Target, an ankyrin repeat domain-containing protein from Heyndrickxia (possibly a single domain of it): MKKEPLNIEIIREFIVAAHGNFEEVKRLVSKEPDLIHSVINWGGDDWESGLGAAAHTGNKEIAVWLLENGARMDIFAAAMLGHLNIVKEILNVYPDVIHSKGPHGIPLIRHAQIGGECALPVYEYLKSIVPEVSNK

Starting antibody Fv: VH: EVQLVQSGAEVKKPGSSVKVSCKASGGTSRFPADSWVRQAPGQGLEWMGVIIPLFRFTNYAQKFQGRVTITADESTSTAYMELSSLRSEDTAVYYCARTAPDSIITVLYYWGQGTLVTVSS VL: NFMLTQPHSVSESPGKTVTISCTRSSGSITDKYVQWYQQRPGSAPTTVIYENWNRASGVPDRFSGSIDSSSNSASLTISGLKTEDEADYYCQSAGDGSPIVVFGGGTKLTVL

A model of the two together, with the target as the first chain:
């Protein structure tokens, strides 16, 4: 039998928790594993997943845990986590993605910056190509 | 850039309440988080709580739980902090502070000018 | 939650370098990003460093932040000290769990 769509309020609780409350993330997912894939619209073009929330807040443990539990990787999380090869290959195929904004309008390069030391290679790479991409 | 302007100084009697406002202007943050911080004369900074209006979320420091209420009016870009059952030791400067548009929610990037609340009999 | 311990005061001459420490009592200093605030007498705090290393807008590059995991501490370093740097300095990080803010006790910097 098809499972009913998740209630928007439990999705909201999960996405809010993914901004830094790892114990609450684990508690909610233990009760409802399908939250891993959930996404909320905050209004307009502001869409956010649990992984997206962890990424723009630099919560590496939450991001990795979500990915290990089946969350779908994206370029913003890859940038925060320091996955230079993922970022490079996406931009090689779709160069305009460098202008994409993550949750709350947060730019791609900012995700690399908030990733700190482990994401420094991604940050430096994005800095090196931003003027060249803008010329296109 | 973002400017935080707070309401004026207040003199209150013990046992009463105070409500301080913090109006934000400028900036384009879709994700503001506003904290309230107080500082007693000659003392350090003491965090009171945070509101994140987008999430309908508040959290208070345990010391103030039950006495503090933080609210926001998104239509006027104004946050409020109300502290009840005032005592003389609540005499302090009360600050509001806001995250930067693309920083983590516990970064207190922009600061209001402060509001002196004096509690005297 | 944990405490952030700062020296009560530090002093140094103009033109010299000072370092203000911020030691975390439990858990790792690397678990949460550290901010630094400057408060001049009679004024509101202003942000100097956020997220360990980033200077706030308008902050000179002689201000820098660092993390030392072996001593479980963060540091604010001010080189080329100027008399205008005389202020109280606070470190701050997030607490564990829900969004909670933890401040250090503050350090009074005197420039002699």
């Amino acid at each position: 039998m098809k499972k009913e769509p998740l209630n928007i309020e439990i999705i909201r609780e999960f996405i809010v928790a993914a901004h830094g409350n790892f114990e609450e993330v684990k508690r909610l997912v233990s009760k409802e594993p399908d939250l891993i894939h959930s996404v909320i619209n905050w209004g307009g073009d502001d869409w956010e997943s649990g992984l997206g929330a962890a990424a723009h807040t630099g919560n590496k443990e939450i991001a990795v845990w979500l990915l290990e539990n089946g969350a779908r990787m994206d370029i913003f999380a890859a940038a925060m986590l320091g996955h230079l090869n993922i970022v490079k290959e996406i931009l090689n195929v779709y160069p305009d993605v460098i202008h994409s904004k993550g949750p709350h309008g947060i730019p791609l390069i900012r995700h690399a910056q908030i990733g700190g030391e482990c994401a420094l290679p991604v940050y430096e790479y994005l800095k090196s190509i931003v003027p060249e991409v803008s010329n296109k | 850039e973002v400017q935080l302007v707070q309401s004026g100084a207040e003199v209150k009697k013990p046992g009463s309440s105070v409500k301080v406002s913090c109006k934000a202007s400028g900036g384009t943050s879709r994700f503001p988080a506003d904290s309230w911080v107080r500082q007693a004369p000659g003392q350090g900074l003491e965090w009171m709580g945070v509101i994140i209006p987008l999430f309908r979320f508040t959290n208070y420091a345990q010391k103030f739980q039950g006495r503090v209420t933080i609210t926001a009016d998104e239509s006027t870009s104004t946050a409020y902090m109300e502290l009840s059952s005032l005592r003389s030791e609540d005499t302090a400067v009360y600050y509001c502070a806001r995250t930067a548009p693309d920083s983590i929610i516990t970064v207190l990037y922009y600061w209001g000018q402060g509001t002196l609340v004096t509690v005297s009999s | 939650n944990f405490m952030l311990t700062q020296p009560h005061s530090v002093s140094e001459s103009p033109g010299k370098t000072v370092t203000i420490s911020c030691t975390r009592s439990s858990g790792s200093i690397t678990d949460k990003y550290v901010q630094w605030y400057q408060q001049r007498p009679g004024s509101a705090p202003t942000t100097v460093i956020y997220e360990n290393w980033n200077r706030a807008s308008g902050v000179p590059d002689r201000f820098s932040g660092s993390i030392d995991s072996s001593s479980n501490s963060a540091s604010l370093t001010i080189s080329g000290l100027k008399t205008e740097d005389e202020a109280d300095y606070y470190c701050q990080s997030a607490g564990d769990g829900s969004p909670i803010v933890v401040f250090g006790g503050g350090t009074k910097l005197t420039v002699l």

Residues were numbered sequentially along each chain; antibody residues are marked heavy or light, and all others belong to the target. At one end of the site, CDR-H1 and CDR-H2 covered a largely nonpolar and aromatic patch of V16, H19, W42, H56 and H104, bordered by the charged E9, R12 and D45. CDR-H3, CDR-L1 and CDR-L2 met T57, R110 and I114, while CDR-L3 lay near the loop residues G20 and N21.

All structures and outcomes described here were computed, and none was checked by experiment. Each mutant was built from and compared with the template, the best design up to that point.

Heavy R56->P replaced a CDR-H2 arginine that formed a salt bridge with E9 and rested against the like-charged R12. The mutant was predicted to bind far worse and was set aside. It could not be placed reliably on the target. Besides removing the charge, proline restricts the backbone and may have distorted the loop.

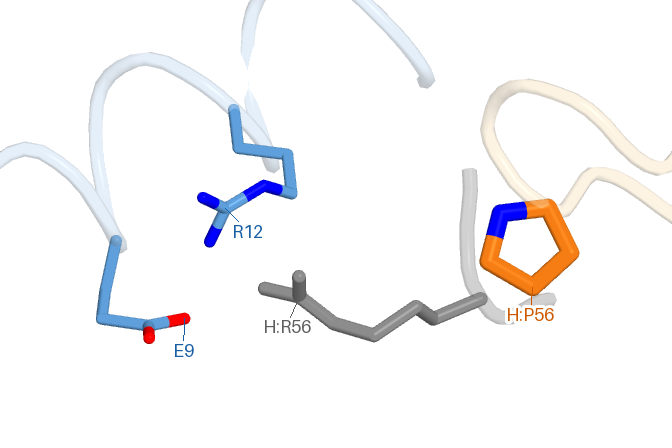
Heavy R56->P near E9 and R12, with the old side chain in gray, the new one in orange and target residues in blue. Here and below, any dashes link polar atoms that lie close in one sampled model; only those that persist from model to model count as bonds in the text.

Light S98->H enlarged a CDR-L3 serine that only grazed N21. The swap was predicted to weaken binding and was not kept. No dependable binding mode emerged, possibly because a ring was too bulky so close to the target loop.

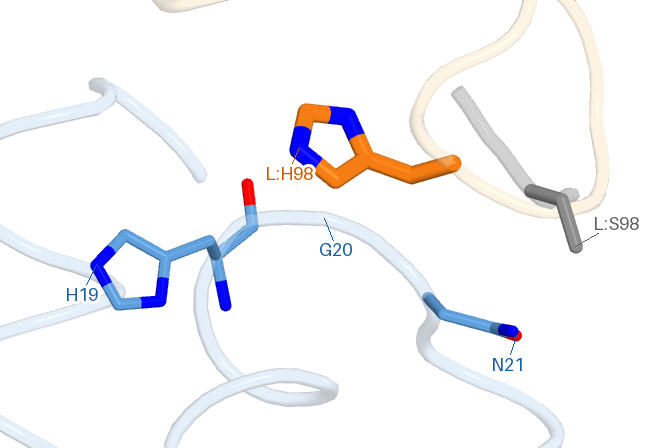
Light S98->H beside H19, G20 and N21.

Heavy T58->I altered a CDR-H2 threonine with no stable contact to the target. This mutant underperformed greatly in silico, leaving the template unchanged. Its position on the target was uncertain, and the contacts did not explain the loss; the hydroxyl may have helped to shape the loop.

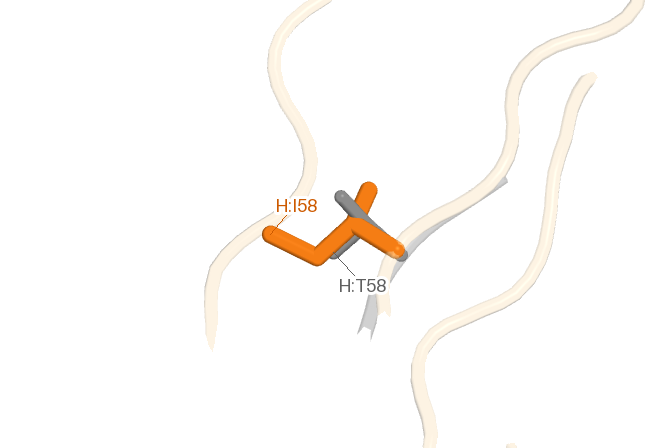
Heavy T58->I laid onto the template's pose, with no target residue near enough to draw.

Light E51->Q neutralized the CDR-L2 glutamate that formed a salt bridge with R110. Predicted binding diminished, and the glutamate stayed. The complex was not modelled with confidence, but since glutamine is nearly the same size, the lost charge was the likely cause.

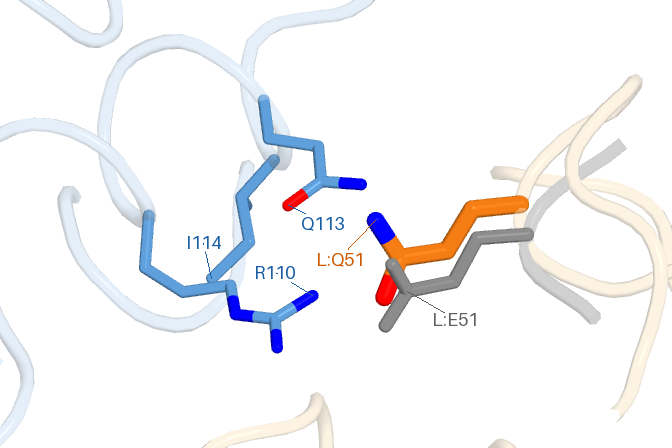
Light E51->Q with R110, Q113 and I114.

Heavy I104->L reshaped a CDR-H3 side chain that lay against T57 and I114. The mutant was predicted to bind better and became the template. Leucine touched the same residues, suggesting that moving the branch point away from the backbone improved the fit of an existing hydrophobic contact.

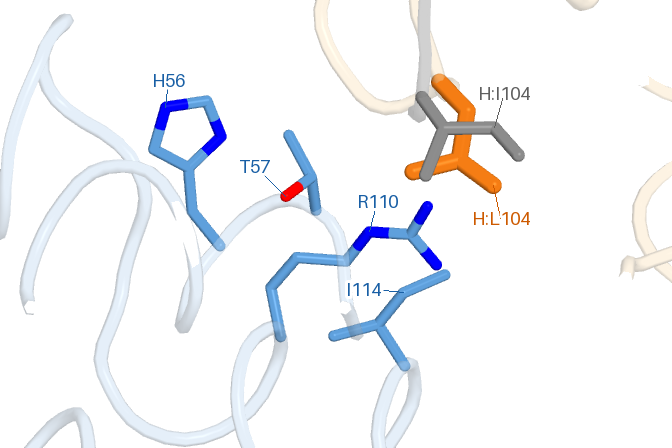
Heavy I104->L among H56, T57, R110 and I114.

Heavy F31->N/L104->V shrank both a CDR-H1 phenylalanine resting on H19 and H104 and the leucine against T57 and I114. Together the swaps were predicted to weaken binding sharply, and both were dropped. No reliable complex was obtained. Loss of nonpolar surface in both loops was a plausible reason, although the effects could not be separated.

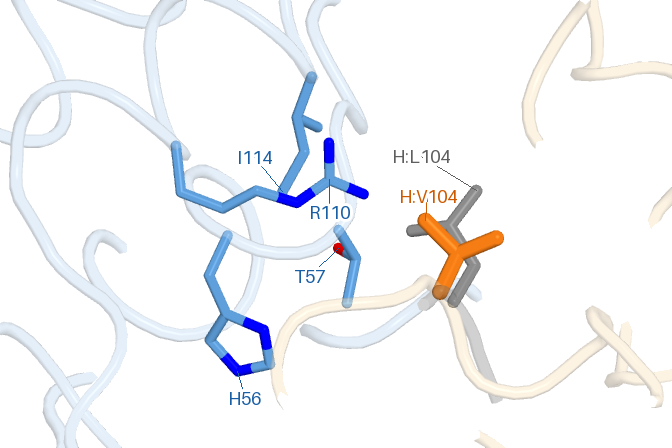
The heavy L104->V swap with H56, T57, R110 and I114.

Light G97->N/P99->F changed a CDR-L3 glycine that brushed G20 and N21 and a proline with no lasting target contact. The pair outperformed the template by a wide margin in silico and was carried forward. Light N97 settled against N21, light F99 covered V16, H19 and N21, and the intervening light S98 gained a backbone-to-backbone hydrogen bond with G20. The gain probably came from bringing a marginal loop into the interface.

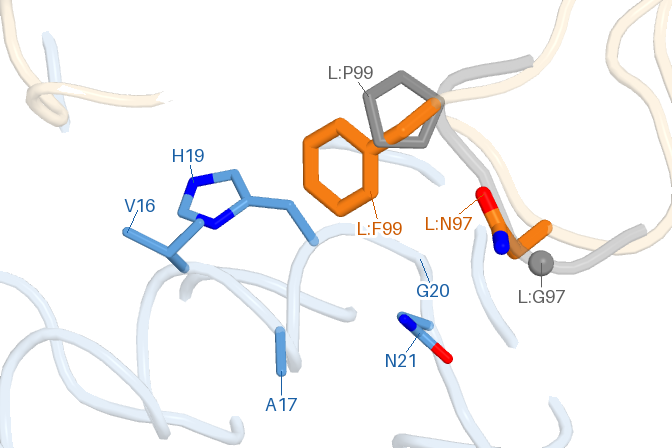
Light G97->N/P99->F facing V16, A17, H19, G20 and N21.

Heavy L104->F put an aromatic ring in place of the leucine touching T57 and I114. Predicted binding was about the same, so leucine was retained. The ring contacted H19 and T57, heavy D102 leaned on I106 and R110, and heavy S103 hydrogen-bonded to R110. These additions may have been offset by the departure from I114.

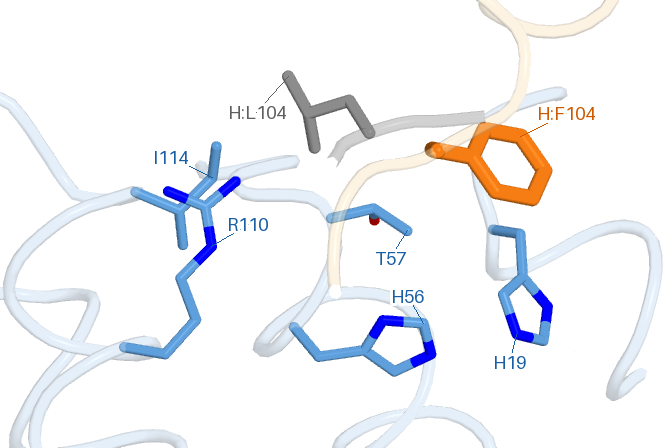
Heavy L104->F with H19, H56, T57, R110 and I114.

Heavy F31->Y added a hydroxyl to the ring that, in this template, sat against H56 and H104. The mutant roughly matched the template in silico and was not adopted. Tyrosine kept the same partners, which suggested that the ring made the contact and the hydroxyl added little.

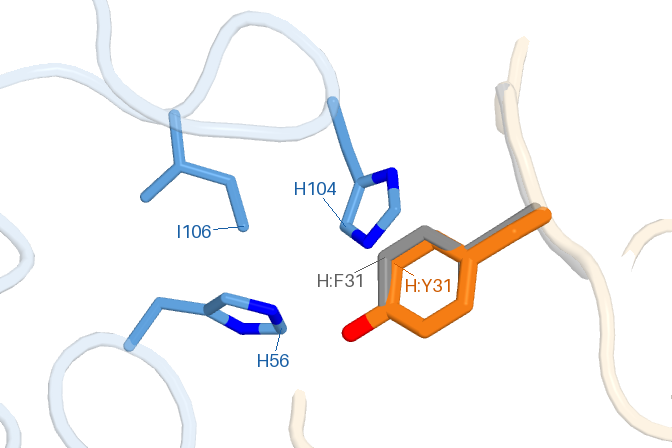
Heavy F31->Y next to H56, H104 and I106.

Light F99->T exchanged the ring covering V16, H19 and N21 for a small polar side chain. The swap was predicted to diminish binding greatly, and phenylalanine remained. Like the original proline, threonine made no persistent target contact. This single change implicated the ring as a major contributor to the earlier CDR-L3 gain.

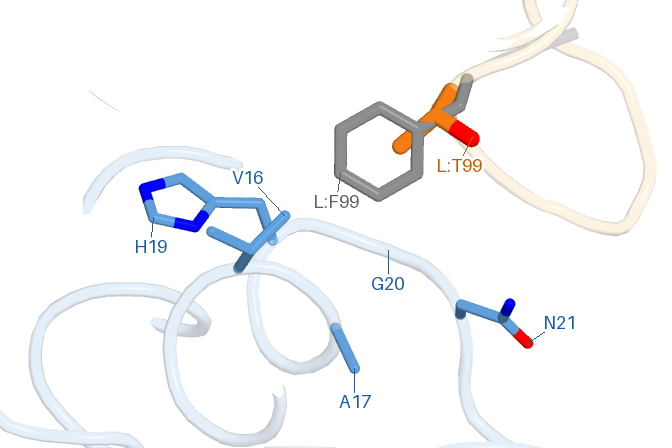
Light F99->T opposite V16, A17, H19, G20 and N21.

Heavy F55->L/S103->G involved a CDR-H2 phenylalanine, which touched V16, H19, W42 and H104 and made a backbone hydrogen bond to R12, and a CDR-H3 serine that scarcely reached R110. The combination was predicted to boost binding and became the template. Heavy L55 kept all those contacts except H104, which heavy L54 picked up. Heavy F31 regained H19 and light F99 reached G20, while heavy G103 still only skimmed R110 and heavy R56 lost its salt bridge with E9. The smaller leucine may have let its neighbours settle closer, or glycine may have relaxed CDR-H3; neither swap was tried alone.

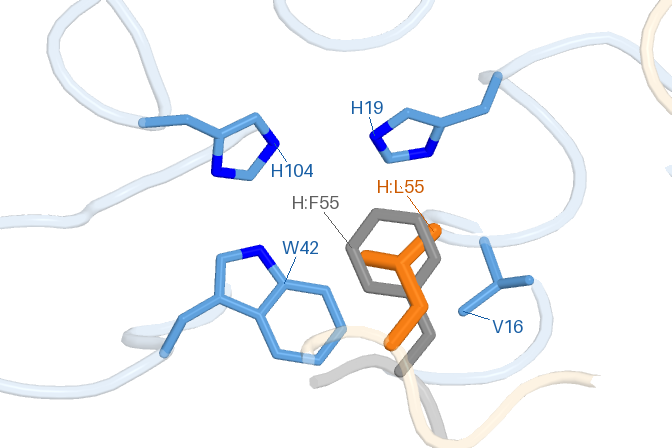
The heavy F55->L swap against V16, H19, W42 and H104.

Heavy F31->Q/L55->N placed amides where phenylalanine had met H19, H56 and H104 and leucine had met V16, H19 and W42. The mutant was predicted to bind worse and was discarded. Heavy Q31 hydrogen-bonded to H19 and H104 but left H56, heavy N55 lost H19, and heavy L54 lost H104. Heavy I105 now touched H19, and the salt bridge from heavy R56 to E9 returned. The new polar bonds apparently did not repay the lost packing and the cost of stripping water from the amides.

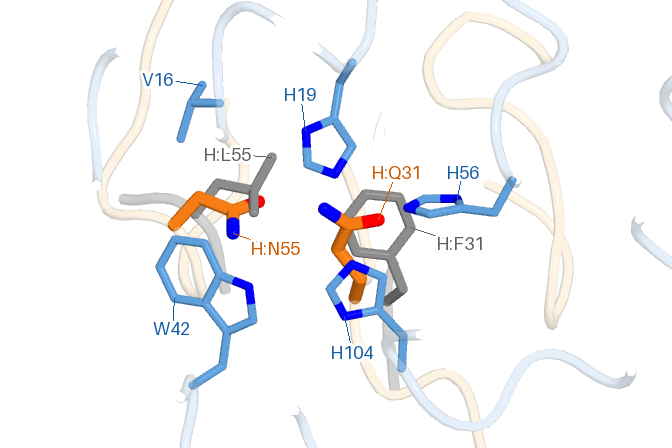
Heavy F31->Q/L55->N with V16, H19, W42, H56 and H104.

Heavy D102->H replaced a CDR-H3 aspartate that touched I106 and made a backbone hydrogen bond to R110. Little changed in predicted binding, and the template stood. Histidine preserved both interactions and also lay against P107 and R110. A bond made through the backbone could explain this tolerance of a different side chain.

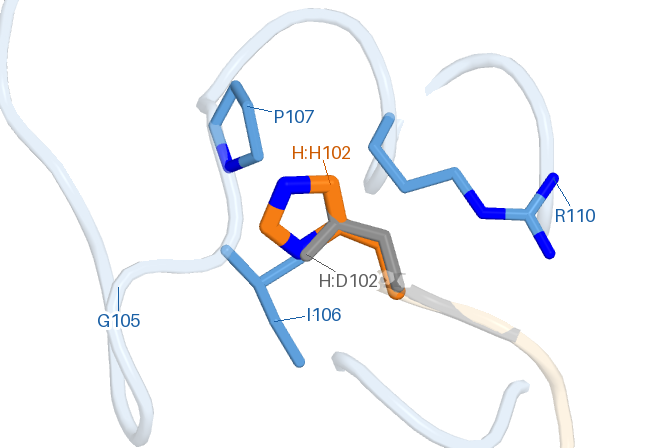
Heavy D102->H alongside G105, I106, P107 and R110.

Heavy D34->H changed a CDR-H1 aspartate that did not consistently reach the target. The swap was roughly neutral in silico and was left out. Histidine likewise had no stable target partner, which probably accounted for the result.

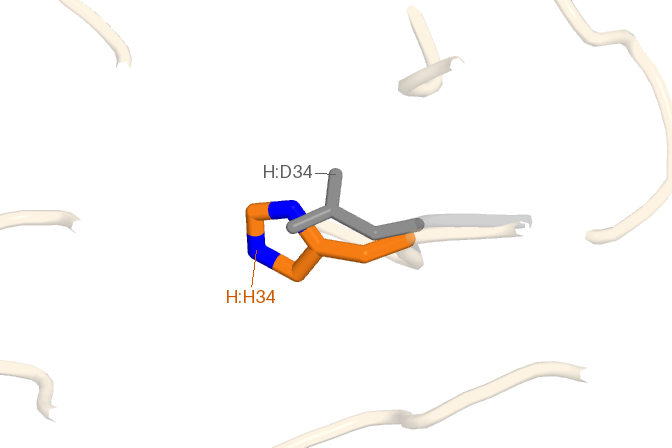
Heavy D34->H, with no target residue close enough to show.

Heavy L55->Y/G103->A enlarged both the leucine on V16, H19 and W42 and the glycine at the edge of R110. Binding was predicted to be far weaker, and neither swap was kept. Tyrosine retained that packing, reached H104 and hydrogen-bonded to H19 and H104, but lacked leucine's backbone bond to R12. Heavy R56 regained E9 and R12, whereas heavy R30 lost H104 and heavy F31 lost H19 and H56. The larger ring may have displaced CDR-H1, although an effect of alanine on CDR-H3 could not be excluded.

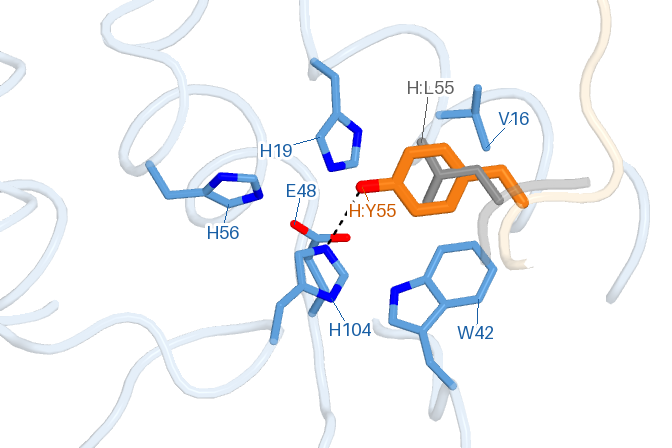
The heavy L55->Y swap among V16, H19, W42, E48, H56 and H104.

The best design overall carried heavy F55->L/S103->G/I104->L and light G97->N/P99->F. It was predicted to bind far better than the starting Fv, and its interface was modelled with confidence.

Final antibody Fv: VH: EVQLVQSGAEVKKPGSSVKVSCKASGGTSRFPADSWVRQAPGQGLEWMGVIIPLLRFTNYAQKFQGRVTITADESTSTAYMELSSLRSEDTAVYYCARTAPDGLITVLYYWGQGTLVTVSS VL: NFMLTQPHSVSESPGKTVTISCTRSSGSITDKYVQWYQQRPGSAPTTVIYENWNRASGVPDRFSGSIDSSSNSASLTISGLKTEDEADYYCQSAGDNSFIVVFGGGTKLTVL

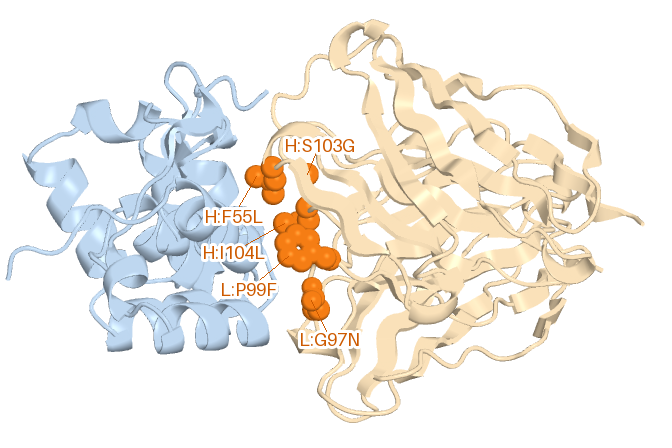
The whole final complex, with the target in pale blue, the antibody in pale orange and side chains that differ from the start as orange spheres.

The predictions favored nonpolar coverage of the surface around H19 from both chains: an aromatic ring at heavy 31, phenylalanine at light 99, and leucine at heavy 55, the last assessed only together with glycine at heavy 103. Along G20 and N21, the preferred CDR-L3 had asparagine at light 97 and a small serine at light 98, which hydrogen-bonded to G20 and N59 in the final model. Across the site, the models favored leucine at heavy 104 against T57 and I114, with phenylalanine tolerated, and a negative charge at light 51 opposite R110. Heavy R30 paired with D45 and light Y33 bonded to the backbone around I114, although neither was varied, while heavy 34 and 102 accepted histidine.

The predictions disfavored proline at heavy 56, isoleucine at heavy 58, histidine at light 98 and loss of the ring at light 99. They also disfavored the paired swaps that put amides or smaller side chains at the main nonpolar contacts, and tyrosine at heavy 55 combined with alanine at heavy 103. Extra hydrogen bonds to the target's histidines and a restored salt bridge to E9 did not appear to make up for disturbed packing.